The target was a protein from Pseudomonadota containing a dinitrogenase iron-molybdenum cofactor biosynthesis domain.

Target sequence: MKIAVASQNRKEITGHTGMCRKFWIYSIENDAIARKDMLSLTKDQSFHETSPLEPSPLDDVQVLIAGGMGTGLARRLQQKNIQALITKEMGPDQAVEDFLSGKLKTEALEPHEHGNEHHHRD

Starting minibinder, 63 residues: NLRNFLRLFELIVRTFFMQLRRQIRRFRAQGGRGSRREFRRELREFMERQAQQFMQLFMLFLQ

Folding the sequences together gives this model.
């Protein structure tokens, strides 16, 4: 299992996932953190700059943790079989450990972003 | 779509059992009477958080 944590400054969890380009990738083995790697997206690879249909380096993860996310992005991640979690926790390591222990408190998704759903159709 | 919903649902269920397994191991390592009361409280809080995660999954699917 791989868990991504949005962390633009590489120290704290980022609150605006759509613009984030830096993600800690935690590899989980035997129910514990086995490895931590930094994934750096190019500007063109951010969620803001890509569509749901484009391949992403984040497609290999099962869980994405961030400080904030709108329902549109969360639905996009769900369509790729990625569980989206929003937290007030500031530390990436602590958030992943709390998640593995079942202690990670989550926050509500942000309201739907207006005007950014260009492919929205009935 | 339904296939993606079911795959994510399966992931959450597997994760639930992994998390429960870790909680049980911690309880066994602690032992004792006070430890049992704390385990029940932690388990209740854990189940409440799991219900919230499943609710979010269903709400996103229905939209």
């Amino acid at each position: 299992m791989k868990i991504a944590v949005a962390s633009q400054n590489r120290k704290e969890i980022t609150g605006h996932t759509g613009m984030c380009r830096k993600f800690w990738i935690y590899s989980i083995e035997n129910d514990a953190i086995a490895r931590k790697d930094m994934l750096s997206l190019t500007k063109d690879q951010s969620f803001h700059e890509t569509s749901p249909l484009e391949p992403s380096p984040l497609d290999d993860v099962q869980v994405l943790i961030a400080g904030g996310m709108g329902t549109g992005l969360a639905r996009r991640l769900q369509q790729k079989n990625i569980q989206a979690l929003i937290t007030k926790e500031m530390g990436p390591d602590q958030a992943v450990e709390d998640f593995l222990s079942g202690k990670l408190k989550t926050e509500a998704l942000e309201p739907h972003e207006h005007g950014n759903e260009h492919h929205h159709r009935d | 779509n339904l296939r993606n919903f079911l795959r994510l649902f399966e992931l959450i269920v597997r994760t639930f059992f992994m998390q429960l397994r870790r909680q049980i191991r911690r309880f066994r390592a602690q032992g004792g009477r006070g430890s049992r009361r704390e385990f029940r409280r932690e388990l209740r809080e854990f189940m409440e958080r799991q219900a919230q995660q499943f609710m979010q999954l269903f709400m996103l699917f229905l939209q």

The site ran from a target helix bearing A74, Q78 and Q79, across a strand at Q83, to a helix bearing F99 and L100, with D31 and G102 in flanking loops. The binder met it with two helices. All structures and binding outcomes described here were predicted by computation, not measured.

## Variant 1: N4S+I12M

In the binder's first helix, N4 touched target Q79 and hydrogen-bonded to its backbone, while I12 lay against target Q83. The complex bearing N4S+I12M was predicted to be tighter than the starting one, and this variant became the parent sequence, the basis for further mutations. Both new residues kept the same partners, and binder Q56 lost a hydrogen bond to the backbone of target A84. These contacts did not explain the gain.

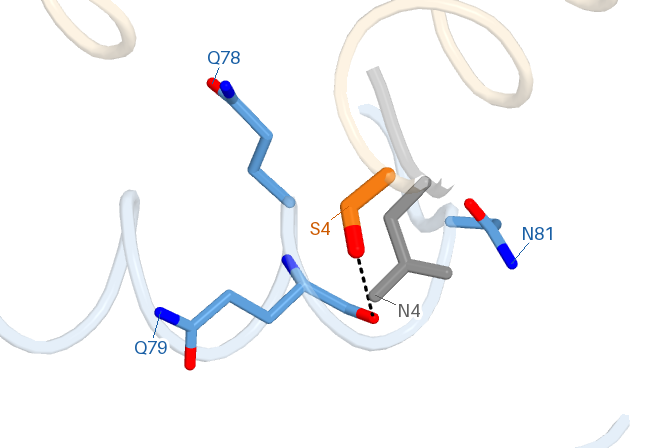
N4S is shown with the old side chain in gray, the new one in orange, and target Q78, Q79 and N81 in blue. These views use one predicted model apiece and draw its polar contacts as dashes; some don't hold up in repeat predictions, and the text doesn't count them.

## Variant 2: R25V+L57Y

Binder R25 formed a salt bridge with target D31, and L57, in the second helix, rested on target Q78. In silico, the affinity of R25V+L57Y declined relative to the parent sequence, which was kept. V25 had no lasting target contact, Y57 still met Q78, and binder S4 let go of target Q79. The lost charge pair or a shift caused by the bulkier tyrosine may have contributed.

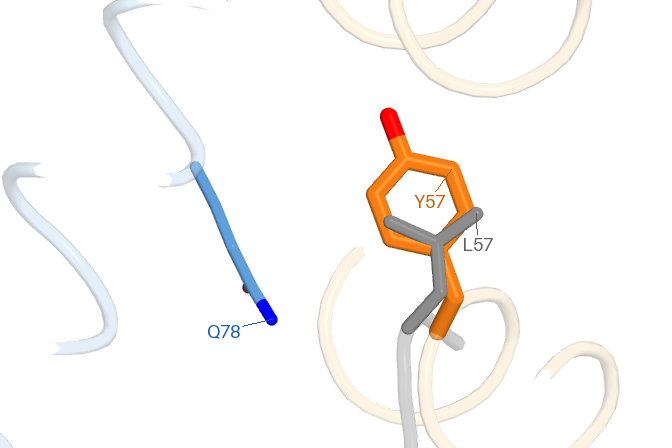
L57Y is shown beside target Q78.

## Variant 3: M18Y+L60T

Binder M18 lay against target D31 and L100, and binder L60 against target A74 and Q78. M18Y+L60T was predicted to be a far poorer binder than the parent sequence and was dropped. It could not be placed reliably on the target, so its contacts were unknown. Threonine is shorter, more polar and less suited to a helix than leucine, but its effect could not be separated from that of the tyrosine.

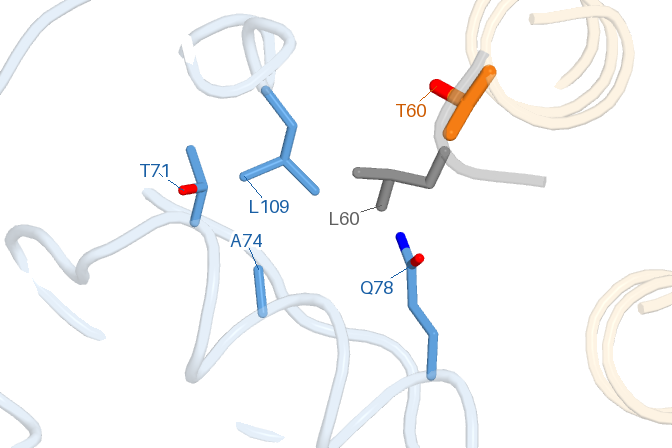
L60T is shown with target T71, A74, Q78 and L109.

## Variant 4: R25L+L60E

These mutations again replaced R25, the partner of target D31, and L60, which covered target A74 and Q78. The pair was predicted to be strongly affinity-reducing and was not retained. L25 made no steady contact, E60 only grazed target Q78 and L109, and binder Q53 and L57 lost their packing on target L85 and Q78, respectively. A carboxylate probably suited this patch less well than a nonpolar leucine, although R25L may have shared responsibility.

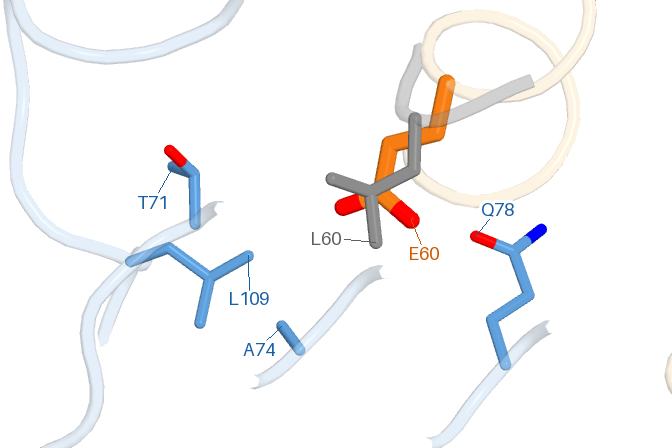
L60E is shown with target T71, A74, Q78 and L109.

## Variant 5: M18N+Q53N

In the parent sequence, M18 touched target D31 and L100, while Q53 rested on target L85 and hydrogen-bonded to T106. Carrying M18N+Q53N, the modelled complex appeared about as stable as before, and the parent sequence stood. N18 barely reached D31, N53 kept only the T106 bond, and binder R21 lost its salt bridge to D31. New contacts elsewhere, including a bond from binder Q56 to the backbone of target A84, may have compensated.

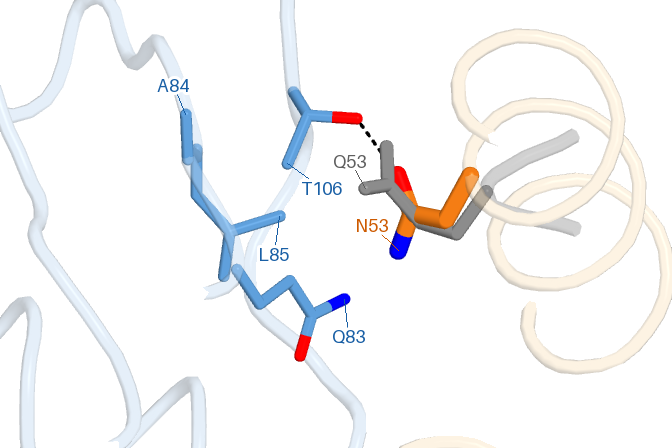
Q53N is shown with target Q83, A84, L85 and T106.

## Variant 6: F46Y+F61T

In the binder's second helix, F46 sat on target G102 and F61 lightly brushed target Q78. The computed verdict on F46Y+F61T was a large loss against the parent sequence, so neither was kept. Y46 stayed on G102 and T61 hydrogen-bonded to Q78, but binder S4 and M12 lost their packing on target Q79 and Q83, respectively. These distant changes suggested that one or both phenylalanines helped position the binder's helices.

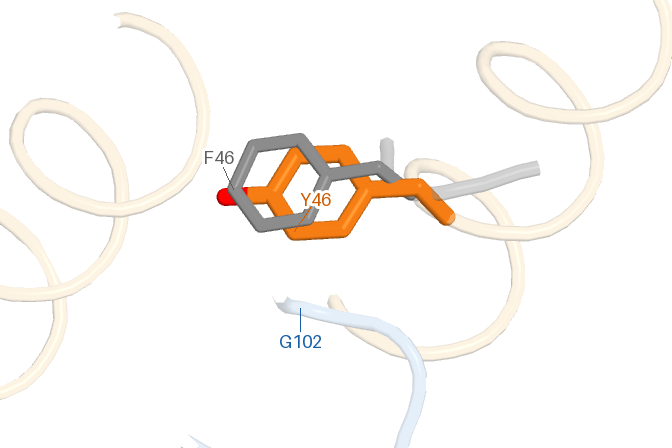
F46Y is shown beside target G102.

## Variant 7: M12Q

Binder M12 packed against target Q83. The complex bearing M12Q was predicted to be looser than that of the parent sequence, and methionine stayed. Q12 scarcely touched Q83, binder L8 also lost that contact, and binder S4 disengaged from target Q79. Because glutamine is close to methionine in length, this single mutation suggested that position 12 needed nonpolar character, even opposite a polar target residue.

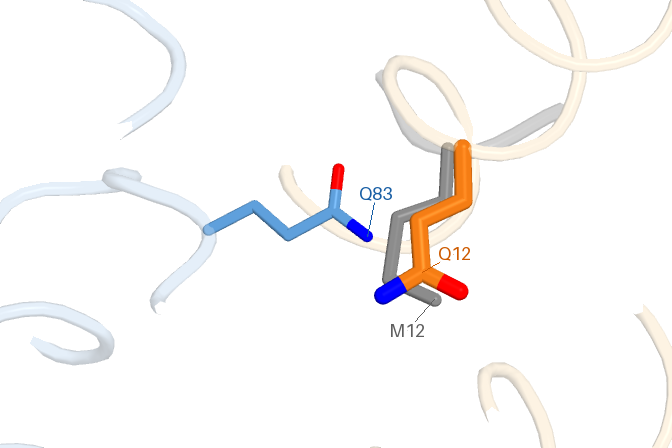
M12Q is shown beside target Q83.

## Variant 8: L8H+R21K

Binder L8 nestled among target Q78, N81, I82 and Q83, and binder R21 paired with target D31. In silico, the affinity of L8H+R21K fell far below that of the parent sequence, and the pair was discarded. K21 preserved the salt bridge, whereas H8 retained only Q78 and Q83. A rigid, polar ring in place of an aliphatic side chain was the likelier cause, though it was not tested alone.

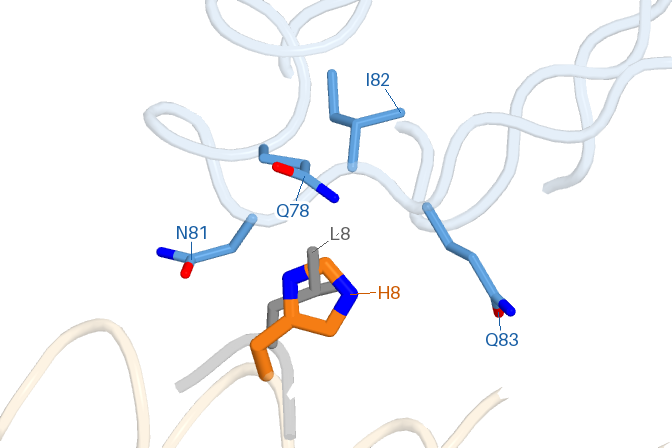
L8H is shown with target Q78, N81, I82 and Q83.

## Variant 9: T15I

T15, midway along the binder's first helix, touched target F99. T15I was predicted to bind better than the parent sequence and was carried forward. I15 contacted both F99 and M1 of the target, and binder R22 gained a hydrogen bond to target S101. Isoleucine keeps threonine's branched shape without its hydroxyl, which probably made a better match for this hydrophobic patch.

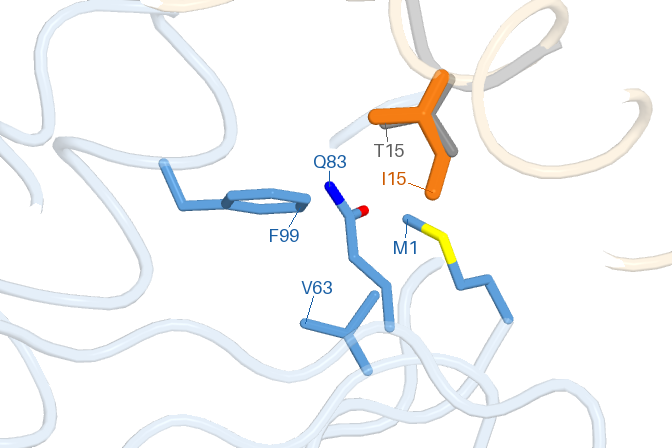
T15I is shown with target M1, V63, Q83 and F99.

## Variant 10: L8V+Q23M

Binder L8 contacted target Q78, N81, I82 and Q83, while binder Q23 only skimmed target S101 and G102. L8V+Q23M was predicted to be affinity-enhancing, and both mutations entered the parent sequence. V8 kept N81 and Q83, and M23 hardly touched S101. The backbone of binder L57 gained a hydrogen bond to Q78, while binder R25 lost its salt bridge to target D31. The smaller valine may have let the second helix settle against Q78, but neither mutation could be credited alone.

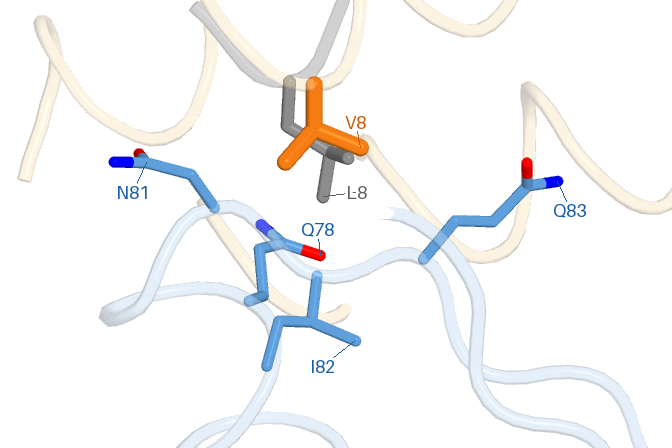
L8V is shown with target Q78, N81, I82 and Q83.

## Variant 11: E10Q+R36P

Neither E10 in the binder's first helix nor R36 in its second had a persistent target contact. Carrying E10Q+R36P, the modelled complex appeared as stable as that of the parent sequence, which was left unchanged. Both new residues also stayed clear of the target. Proline usually disrupts helices, but may have been tolerated because it lay toward the start of one.

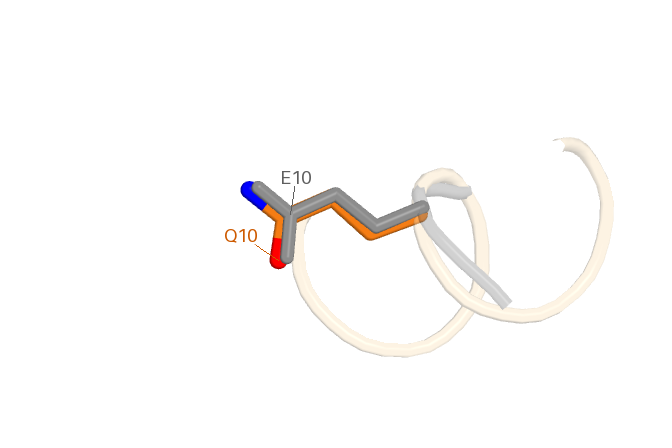
E10Q is shown, with no target residue near enough to draw.

## Variant 12: F58L

F58, in the binder's second helix, made no steady contact with the target. The computed verdict on F58L was neutral, and the parent sequence was retained. L58 likewise found no target partner, and leucine presumably preserved enough hydrophobic bulk for any role within the binder.

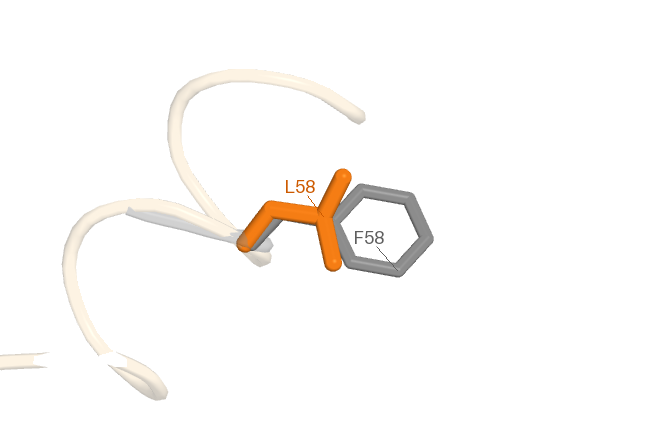
F58L is shown, with no target residue in drawing range.

## Variant 13: R7Q

Binder R7 leaned on N81 in a target loop. The complex bearing R7Q was predicted to be about as tight as that of the parent sequence, so the mutation was not adopted. Q7 kept the packing and added a hydrogen bond to N81, and binder R25 regained its salt bridge to target D31. Such polar contacts may have added little because they replaced interactions with water.

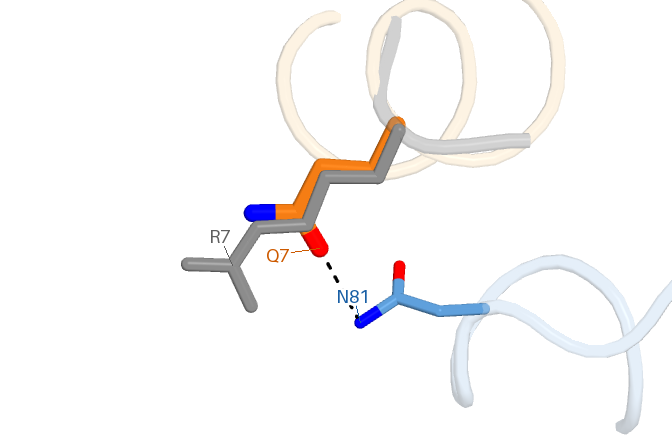
R7Q is shown beside target N81.

## Variant 14: L11S+R21H

Binder L11 rested on target Q62, and binder R21 formed a salt bridge with target D31. In silico, the affinity of L11S+R21H was on par with the parent sequence, which stayed in place. S11 barely reached Q62, and H21 had no stable target contact. Both original interactions therefore seemed dispensable in this background.

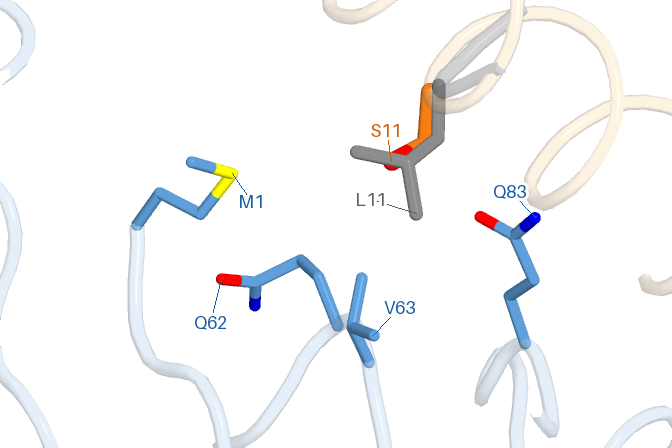
L11S is shown with target M1, Q62, V63 and Q83.

## Variant 15: I15V

Binder I15 packed against target M1 and F99. I15V was predicted to bind about as well as the parent sequence, and isoleucine was kept. V15 held F99 but lost M1, and binder Q63 lost its hydrogen bond to target R75. Since valine is nearly the size of threonine, the earlier gain at this position probably owed more to nonpolar character than to extra reach.

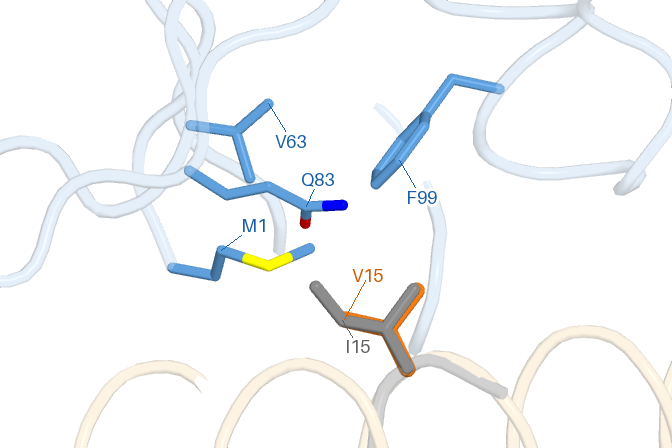
I15V is shown with target M1, V63, Q83 and F99.

## Variant 16: R26Y+Q63V

Binder R26 sat near the like charge of target K103, and the binder's terminal Q63 hydrogen-bonded to target R75. R26Y+Q63V was predicted to be affinity-neutral and was not carried forward. Y26 made no lasting contact, and V63 only brushed R75. Relief of repulsion may have offset the lost bond, or both peripheral interactions may have mattered little.

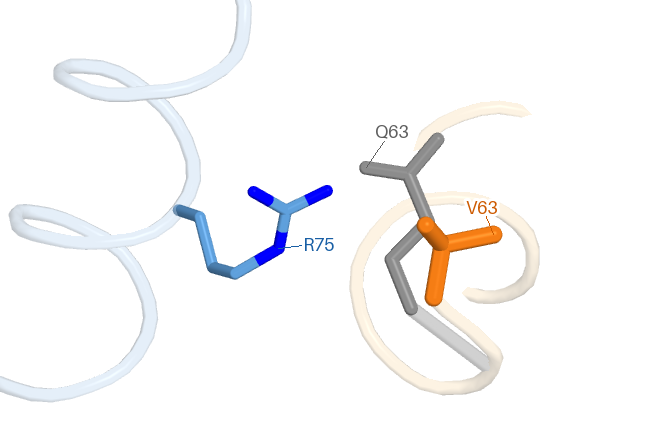
Q63V is shown beside target R75.

## Final design and the target's preferences

The best design carried N4S+L8V+I12M+T15I+Q23M. It was predicted to bind far better than the starting design, with a confidently modelled interface.

Final sequence: NLRSFLRVFELMVRIFFMQLRRMIRRFRAQGGRGSRREFRRELREFMERQAQQFMQLFMLFLQ

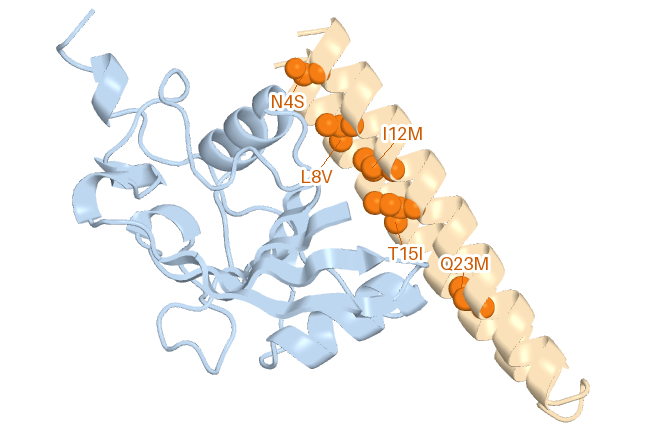
The final complex is shown with the target in pale blue, the binder in pale orange, and side chains that differ from the start as orange spheres.

The predictions favored a nonpolar stripe along the binder's first helix: a compact aliphatic residue at position 8 against target N81 and Q83, methionine over glutamine at 12 against Q83, and isoleucine or valine at 15 against F99. Single mutations supported the preferences at 12 and 15. In the second helix, the predictions favored keeping L57 and L60 against the target helix around Q78, together with F46 and F61, although that evidence came only from paired mutations.

Binder S4, Q19, R22, R49 and Q56 supplied hydrogen bonds to the target backbone, and R22 also paired with target E97, though none was tested alone. Changes at binder positions 7, 10, 11, 26, 36, 58 and 63 were tolerated, and neither salt bridge to target D31 appeared individually essential.

The predictions argued against polar replacements at binder positions 8, 12 and 60, and against threonine at 15. Extra hydrogen bonds did not reliably improve predicted affinity, and well-fitted nonpolar packing was the more consistent guide.